Scientist: How does a binder grip an exposed strand edge, where backbone groups want hydrogen bonds and charged side chains sit beside greasy ones? That is the problem on bacterial nicotinamide-nucleotide amidohydrolase PncC.

The target sequence is: MSELFDSELLDQAAQVLDSARRAGLRIATAETVTGGLVAAALTSVAGASTVFERGFVLYHASVKAVGLGVGPEIAQEHGLVSAAVTEGIANGILEHSAADAGVALTGYAGPTGGNDRDPVGTVYTSAVLRDGKIVTERHVFDGDRTAVKLQAVEAALRLLGDQLGGSDAR

The starting 83-residue minibinder is: DRDRDRDRDRRRRRRGRRLVKIQPPDNGNKTERYAPVDDEDEMLAVIERFVESHGYDGGLSVYLFYYGNYDDYDYFEEFDYSR

In silico complex, binder last:
């Protein structure tokens, strides 16, 4: 009975859920490249249902451009993997769910894909709060397809956690 | 159509909304942060959260763009930030 995720990632997921609970916020995810792994990490933690509202998986190219209300013009101008599209997907989480916060991802896990701007390993993450705050990060991760996906999960959890309250140090 | 587009563009500029891009010192395309900000206090808060989240001591490059333009390197201001 090995875990689906290592203990460090599950601890990070637990911290995100705890931050959402302390803030009184429900959370949701919208995933492309990670295929549902962020939601799976969150739902692997006991008690996730108290704050985790839903996950969206927007995998096929035909859905990414229009998924969760992102217009095709943004995808045509910036690319399906981009800061602009990832921000649009994150905002769409709030418009298409009951969540108060969310995180979205796009990227190239490889071994093929990418372009001159964004090589294989590139992942964008956007975390949004209902109050209108949004932050986007761009990463270029090393490793194979699985390594890129797992680093993307970690990055999404980190960014969402930062937005939910940052430090709760006393 | 062109007149409407000009009016929309002017309204966006007059709203004064900016996009801040934060780039770490290690010639890194490893992790960059983007956020829309309305004023300097928001900008500083975004920068400080990035520093805290990633453990940087300073030496960040901060770039300001008009909002909606963050895939473009055509910034109108650049600052160095140190703690």

Colleague: The binder lays its second strand along target residues 134 to 140, with a helix and a loop alongside. These structures and binding effects, however plausible, are computed rather than measured.

Scientist: Binder Tyr34 pairs backbones with target Thr136 and rests against it, while Glu52 grazes target Ser167. How does Y34E+E52M bind compared with the start?

Colleague: Far more weakly, by prediction, with no reliable pose. Losing the ring beside the target strand may hurt, but the edits can't be separated.

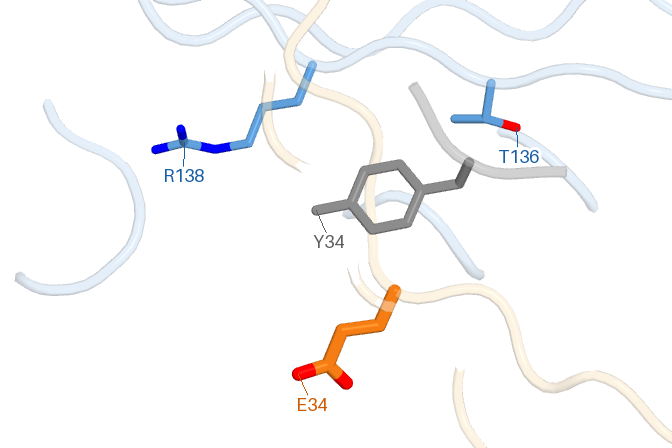
Y34E overlaid on the earlier pose near target Thr136 and Arg138, with the old side chain gray, the new orange and target residues blue. Dashes in these pictures mark polar contacts in a single prediction; the text counts only contacts that most of the models share.

Scientist: Binder Arg33 lies against target Val135 and forms salt bridges with Glu137 and Asp162. Leu64 has no steady contact. Up, down or flat after R33A+L64I?

Colleague: Flat, as modelled, so the start stays. Ala33 only brushes the target and Ile64 stays uninvolved. Binder Ala35 now meets Val135, and His54 bonds to target Arg158, perhaps offsetting the lost bridges.

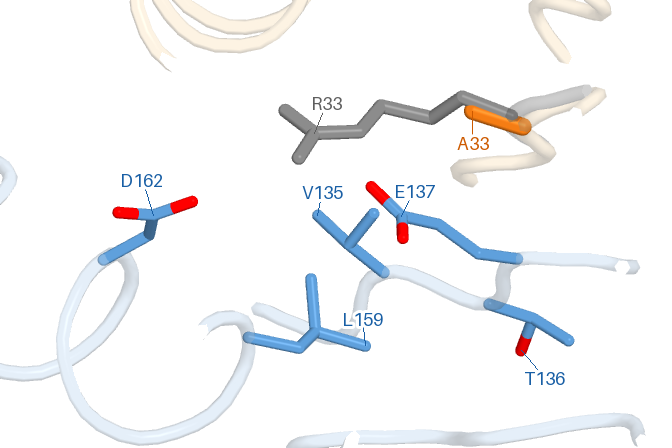
R33A near target Val135, Glu137 and Asp162.

Scientist: Binder Arg49 hydrogen-bonds to target Asp162's backbone, and Asp71 engages target His78 and Arg117. What does R49S+D71H do to the complex?

Colleague: Nothing notable is predicted, and the start stays. Ser49 just reaches Asp162, and His71 skims target Glu77. The old contacts seem dispensable, possibly because water competes for exposed polar groups.

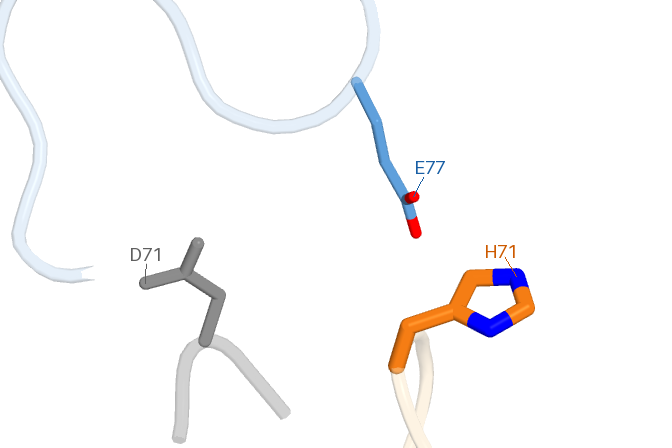
D71H near target Glu77, with the old binder overlaid on the new pose.

Scientist: Besides Arg49's bond, the binder helix has His54 hydrogen-bonding to target Glu137. Is R49Y+H54Y a help, a hindrance or neither?

Colleague: A large predicted hindrance, leaving no dependable pose. Serine is tolerated at 49, so I suspect crowding by the rings or the loss of His54's bond.

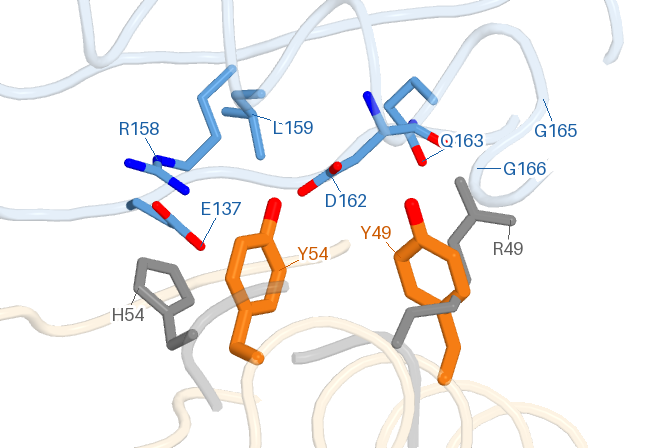
R49Y+H54Y overlaid on the earlier pose near target Glu137, Arg158 and Asp162.

Scientist: R49Q+D80T changes the same arginine and binder Asp80, which has no lasting contact. How well does that bind?

Colleague: Probably better than before, and it becomes the current lead. Gln49 keeps the bond to target Asp162's backbone and also packs against that residue. A shorter, neutral amide may fit more snugly, though Thr80 could contribute without touching the target.

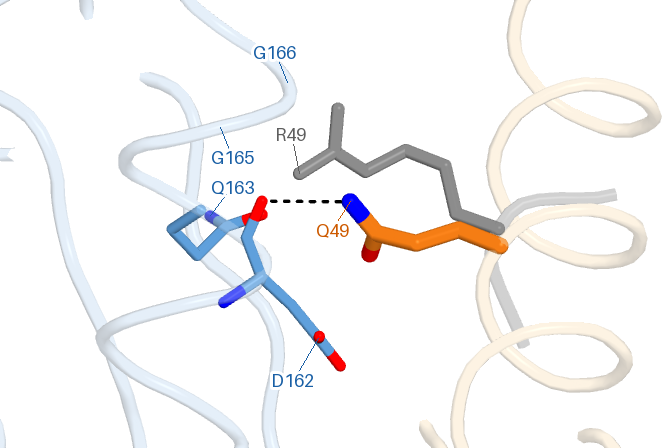
R49Q near target Asp162 and Gln163.

Scientist: Is R33K+Q49T an improvement? It replaces the binder's bridge to target Glu137 and Asp162, and that glutamine on Asp162.

Colleague: No, it's a big predicted step backward, with no trustworthy pose. Branched threonine may suit the helix poorly. But alanine at 33 and serine at 49 are tolerated, so lost contacts alone don't explain it.

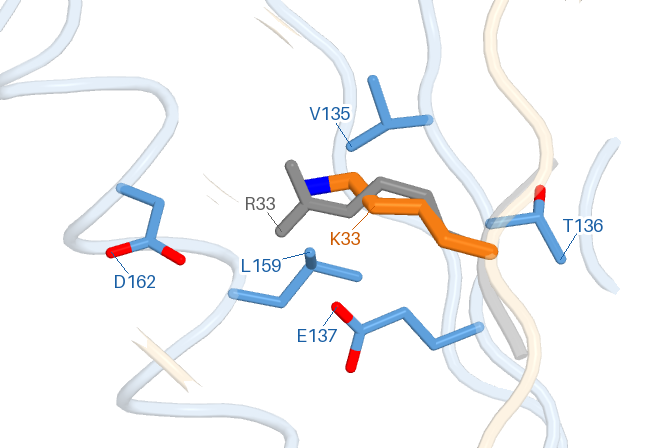
R33K near target Val135, Glu137 and Asp162.

Scientist: Binder Thr31 sits against target Glu137 and His139, hydrogen-bonding to the latter, and Arg33 still has its salt bridges. How does T31V+R33A compare with the current lead?

Colleague: It is predicted to bind more tightly and takes over as the current lead. Val31 keeps the packing without the bond, and Ala33 makes little contact. Binder Tyr34 gains packing on target Ala83, and Tyr67 on Glu87, while Gln49 switches its bond to Gln163. Valine's liking for strands may help, since R33A's earlier pairing is neutral, though the background differs.

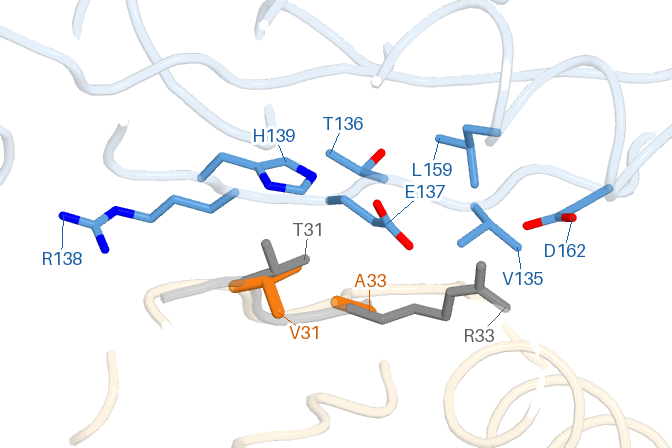
T31V+R33A near target Val135, Glu137 and His139.

Scientist: Binder Ala33 grazes target Thr136 and Glu137, while His54 bonds to and leans on Glu137. Which way does binding go with A33Y+H54S?

Colleague: Sharply down in the prediction, with no convincing pose. Serine probably can't reach Glu137, and tyrosine may crowd the strand. Either could be responsible.

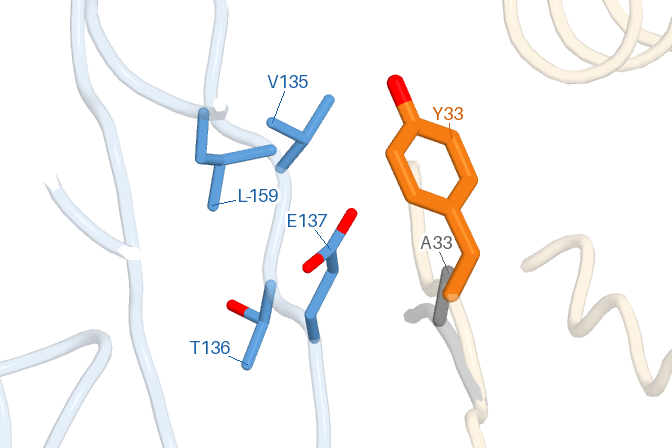
A33Y near target Val135, Glu137 and Leu159.

Scientist: Binder Glu32 pairs backbones with target Arg138, and Ala35 nestles against Val135. What does E32H+A35Y do to the complex's strength?

Colleague: It weakens it greatly in the model, and the pose becomes uncertain. Tyrosine may be too big at 35, and histidine removes a negative charge near Arg138.

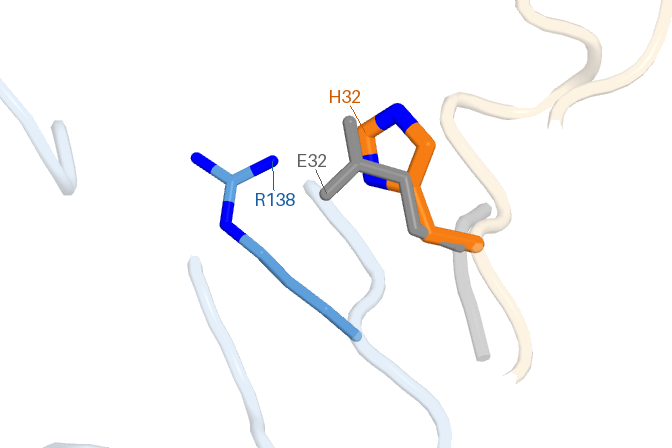
E32H near target Arg138.

Scientist: Binder Lys30 pairs backbones with target Val140, packs against it and forms a salt bridge with Asp142. Glu32 pairs with Arg138. Your verdict on K30Y+E32P?

Colleague: A severe predicted hindrance, without a credible pose. Proline lacks the backbone NH used in strand pairing and tyrosine can't form the salt bridge, so both are suspects.

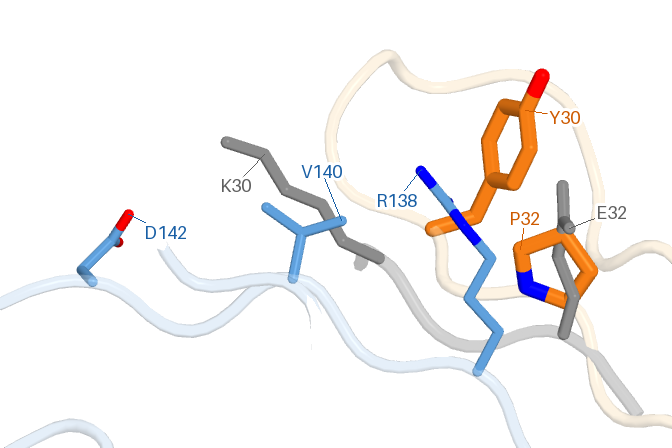
K30Y+E32P overlaid on the earlier pose near target Arg138, Val140 and Asp142.

Scientist: Binder Val31 covers target Glu137 and His139, while Tyr34 touches Ala83 and pairs with Thr136. How does the binder fare after V31T+Y34F?

Colleague: Probably less well than before. Thr31 regains the His139 bond but loses the packing. Phe34 keeps tyrosine's contacts and adds packing on Thr136, and binder Asn29 and Glu32 gain bonds to target Arg138. This fits valine being preferable at 31, although Tyr34's missing hydroxyl could matter.

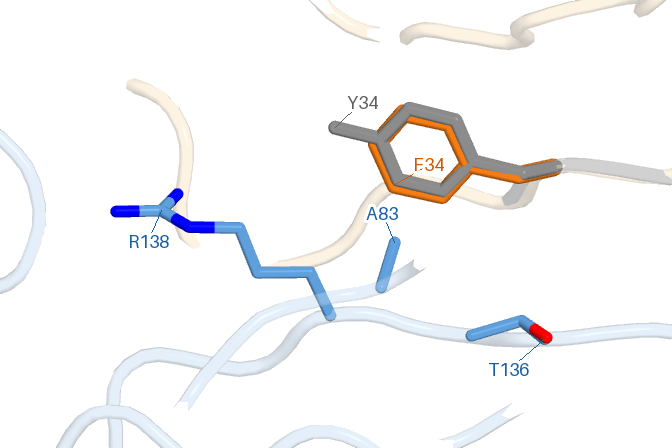
Y34F near target Ala83, Thr136 and Arg138.

Scientist: Binder Val46 has no steady target contact, and Tyr67 hydrogen-bonds to and rests on target Glu87. Does V46D+Y67F improve on the current lead?

Colleague: No, it's a major predicted setback, with no settled pose. Phenylalanine lacks the hydroxyl for Glu87, and aspartate at 46 may destabilize the binder's own helix.

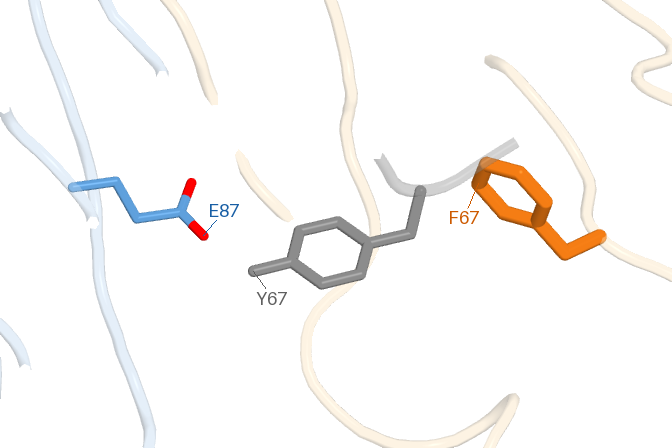
Y67F overlaid on the earlier pose near target Glu87.

Scientist: Binder Ser53 hydrogen-bonds to target Arg158 and Asp162, and Glu32 has its backbone link to Arg138. Describe how E32W+S53R binds.

Colleague: Much more weakly than the current lead, by prediction. Trp32 keeps the link and packs on Arg138, and Arg53 forms salt bridges with target Glu137 and Asp162. Yet binder Val31 loses Glu137, and Gln49 trades its packing and Gln163 bond for one to Asp162's backbone. The added bulk may displace better contacts.

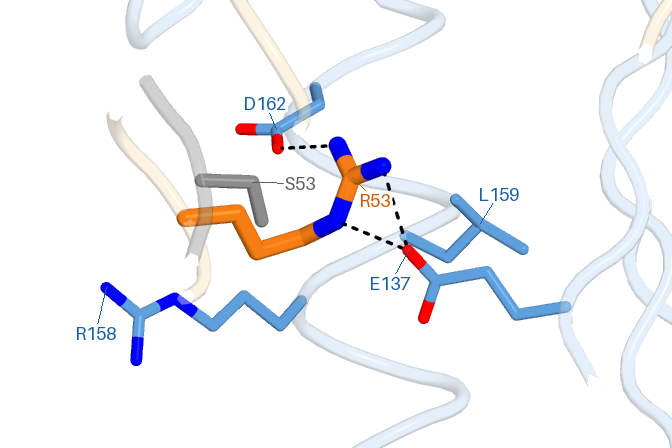
S53R near target Glu137, Arg158 and Asp162.

Scientist: E32S+Y67M alters the binder's partners for target Arg138 and Glu87. Up, down or flat?

Colleague: Down, as computed. Ser32 preserves the backbone pairing, but Met67 has no stable contact. Losing the hold on Glu87 is a likely cause, though Glu32's charge may also count.

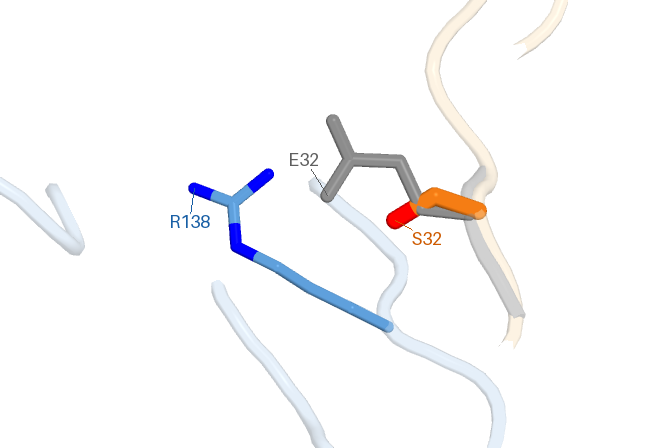
E32S near target Arg138.

Scientist: What does A35V+Y67A do, given that binder Ala35 contacts target Val135 and Tyr67 holds Glu87?

Colleague: It weakens the modelled complex. Val35 still meets Val135, but Ala67 loses Glu87, and binder Gln49 loses its bond to target Gln163. Tyr67's removal again looks costly, though it is never changed alone.

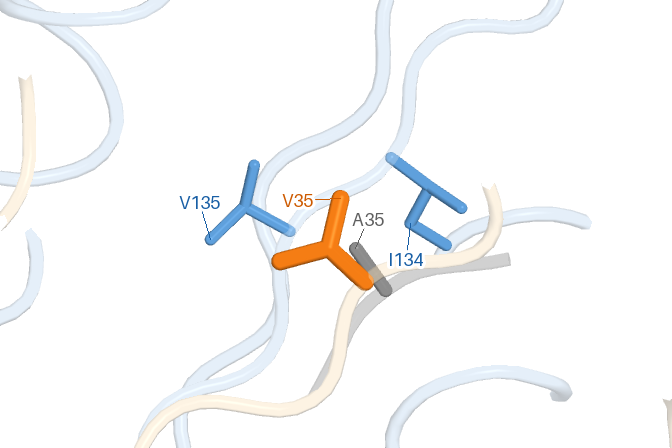
A35V near target Ile134 and Val135.

Scientist: Which design comes out best, and what does this target want?

Colleague: The one carrying T31V+R33A+R49Q+D80T, predicted to bind far better than the start: DRDRDRDRDRRRRRRGRRLVKIQPPDNGNKVEAYAPVDDEDEMLAVIEQFVESHGYDGGLSVYLFYYGNYDDYDYFEEFTYSR

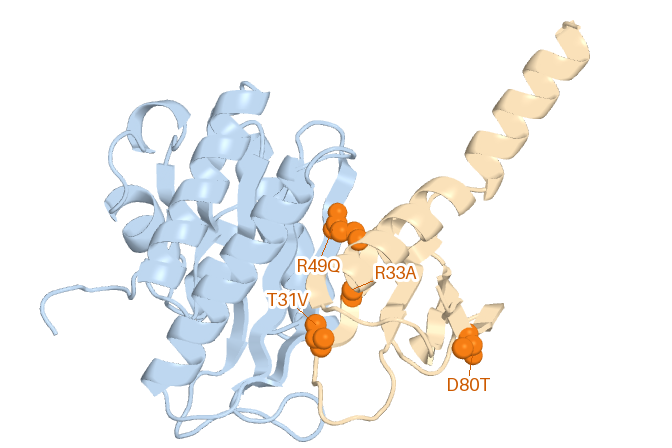
The final complex, with the target pale blue, the binder pale orange and changed side chains as orange spheres.

Colleague: The predictions favor backbone pairing from binder Lys30, Glu32 and Tyr34 to target Val140, Arg138 and Thr136, with Lys30 also reaching Asp142. They favor compact nonpolar residues along that strand: Val31 over target Glu137 and His139, Ala35 on Val135 and Pro36 on Ile134, with alanine sufficient at 33.

On the binder helix they favor modest polar side chains: Gln49 for target Asp162 and Gln163, Ser53 for Arg158 and Asp162, and His54 for Glu137. Binder Tyr67 and Tyr70 both hydrogen-bond to target Glu87, and Tyr70's ring covers His78, Ala83 and Ala84.

They disfavor proline in the pairing strand, added bulk at 33, 35 or 53, charge at 46, and giving up the ring at 34, His54 or Tyr67. Those warnings all rest on paired edits, so blame for any single position remains an inference.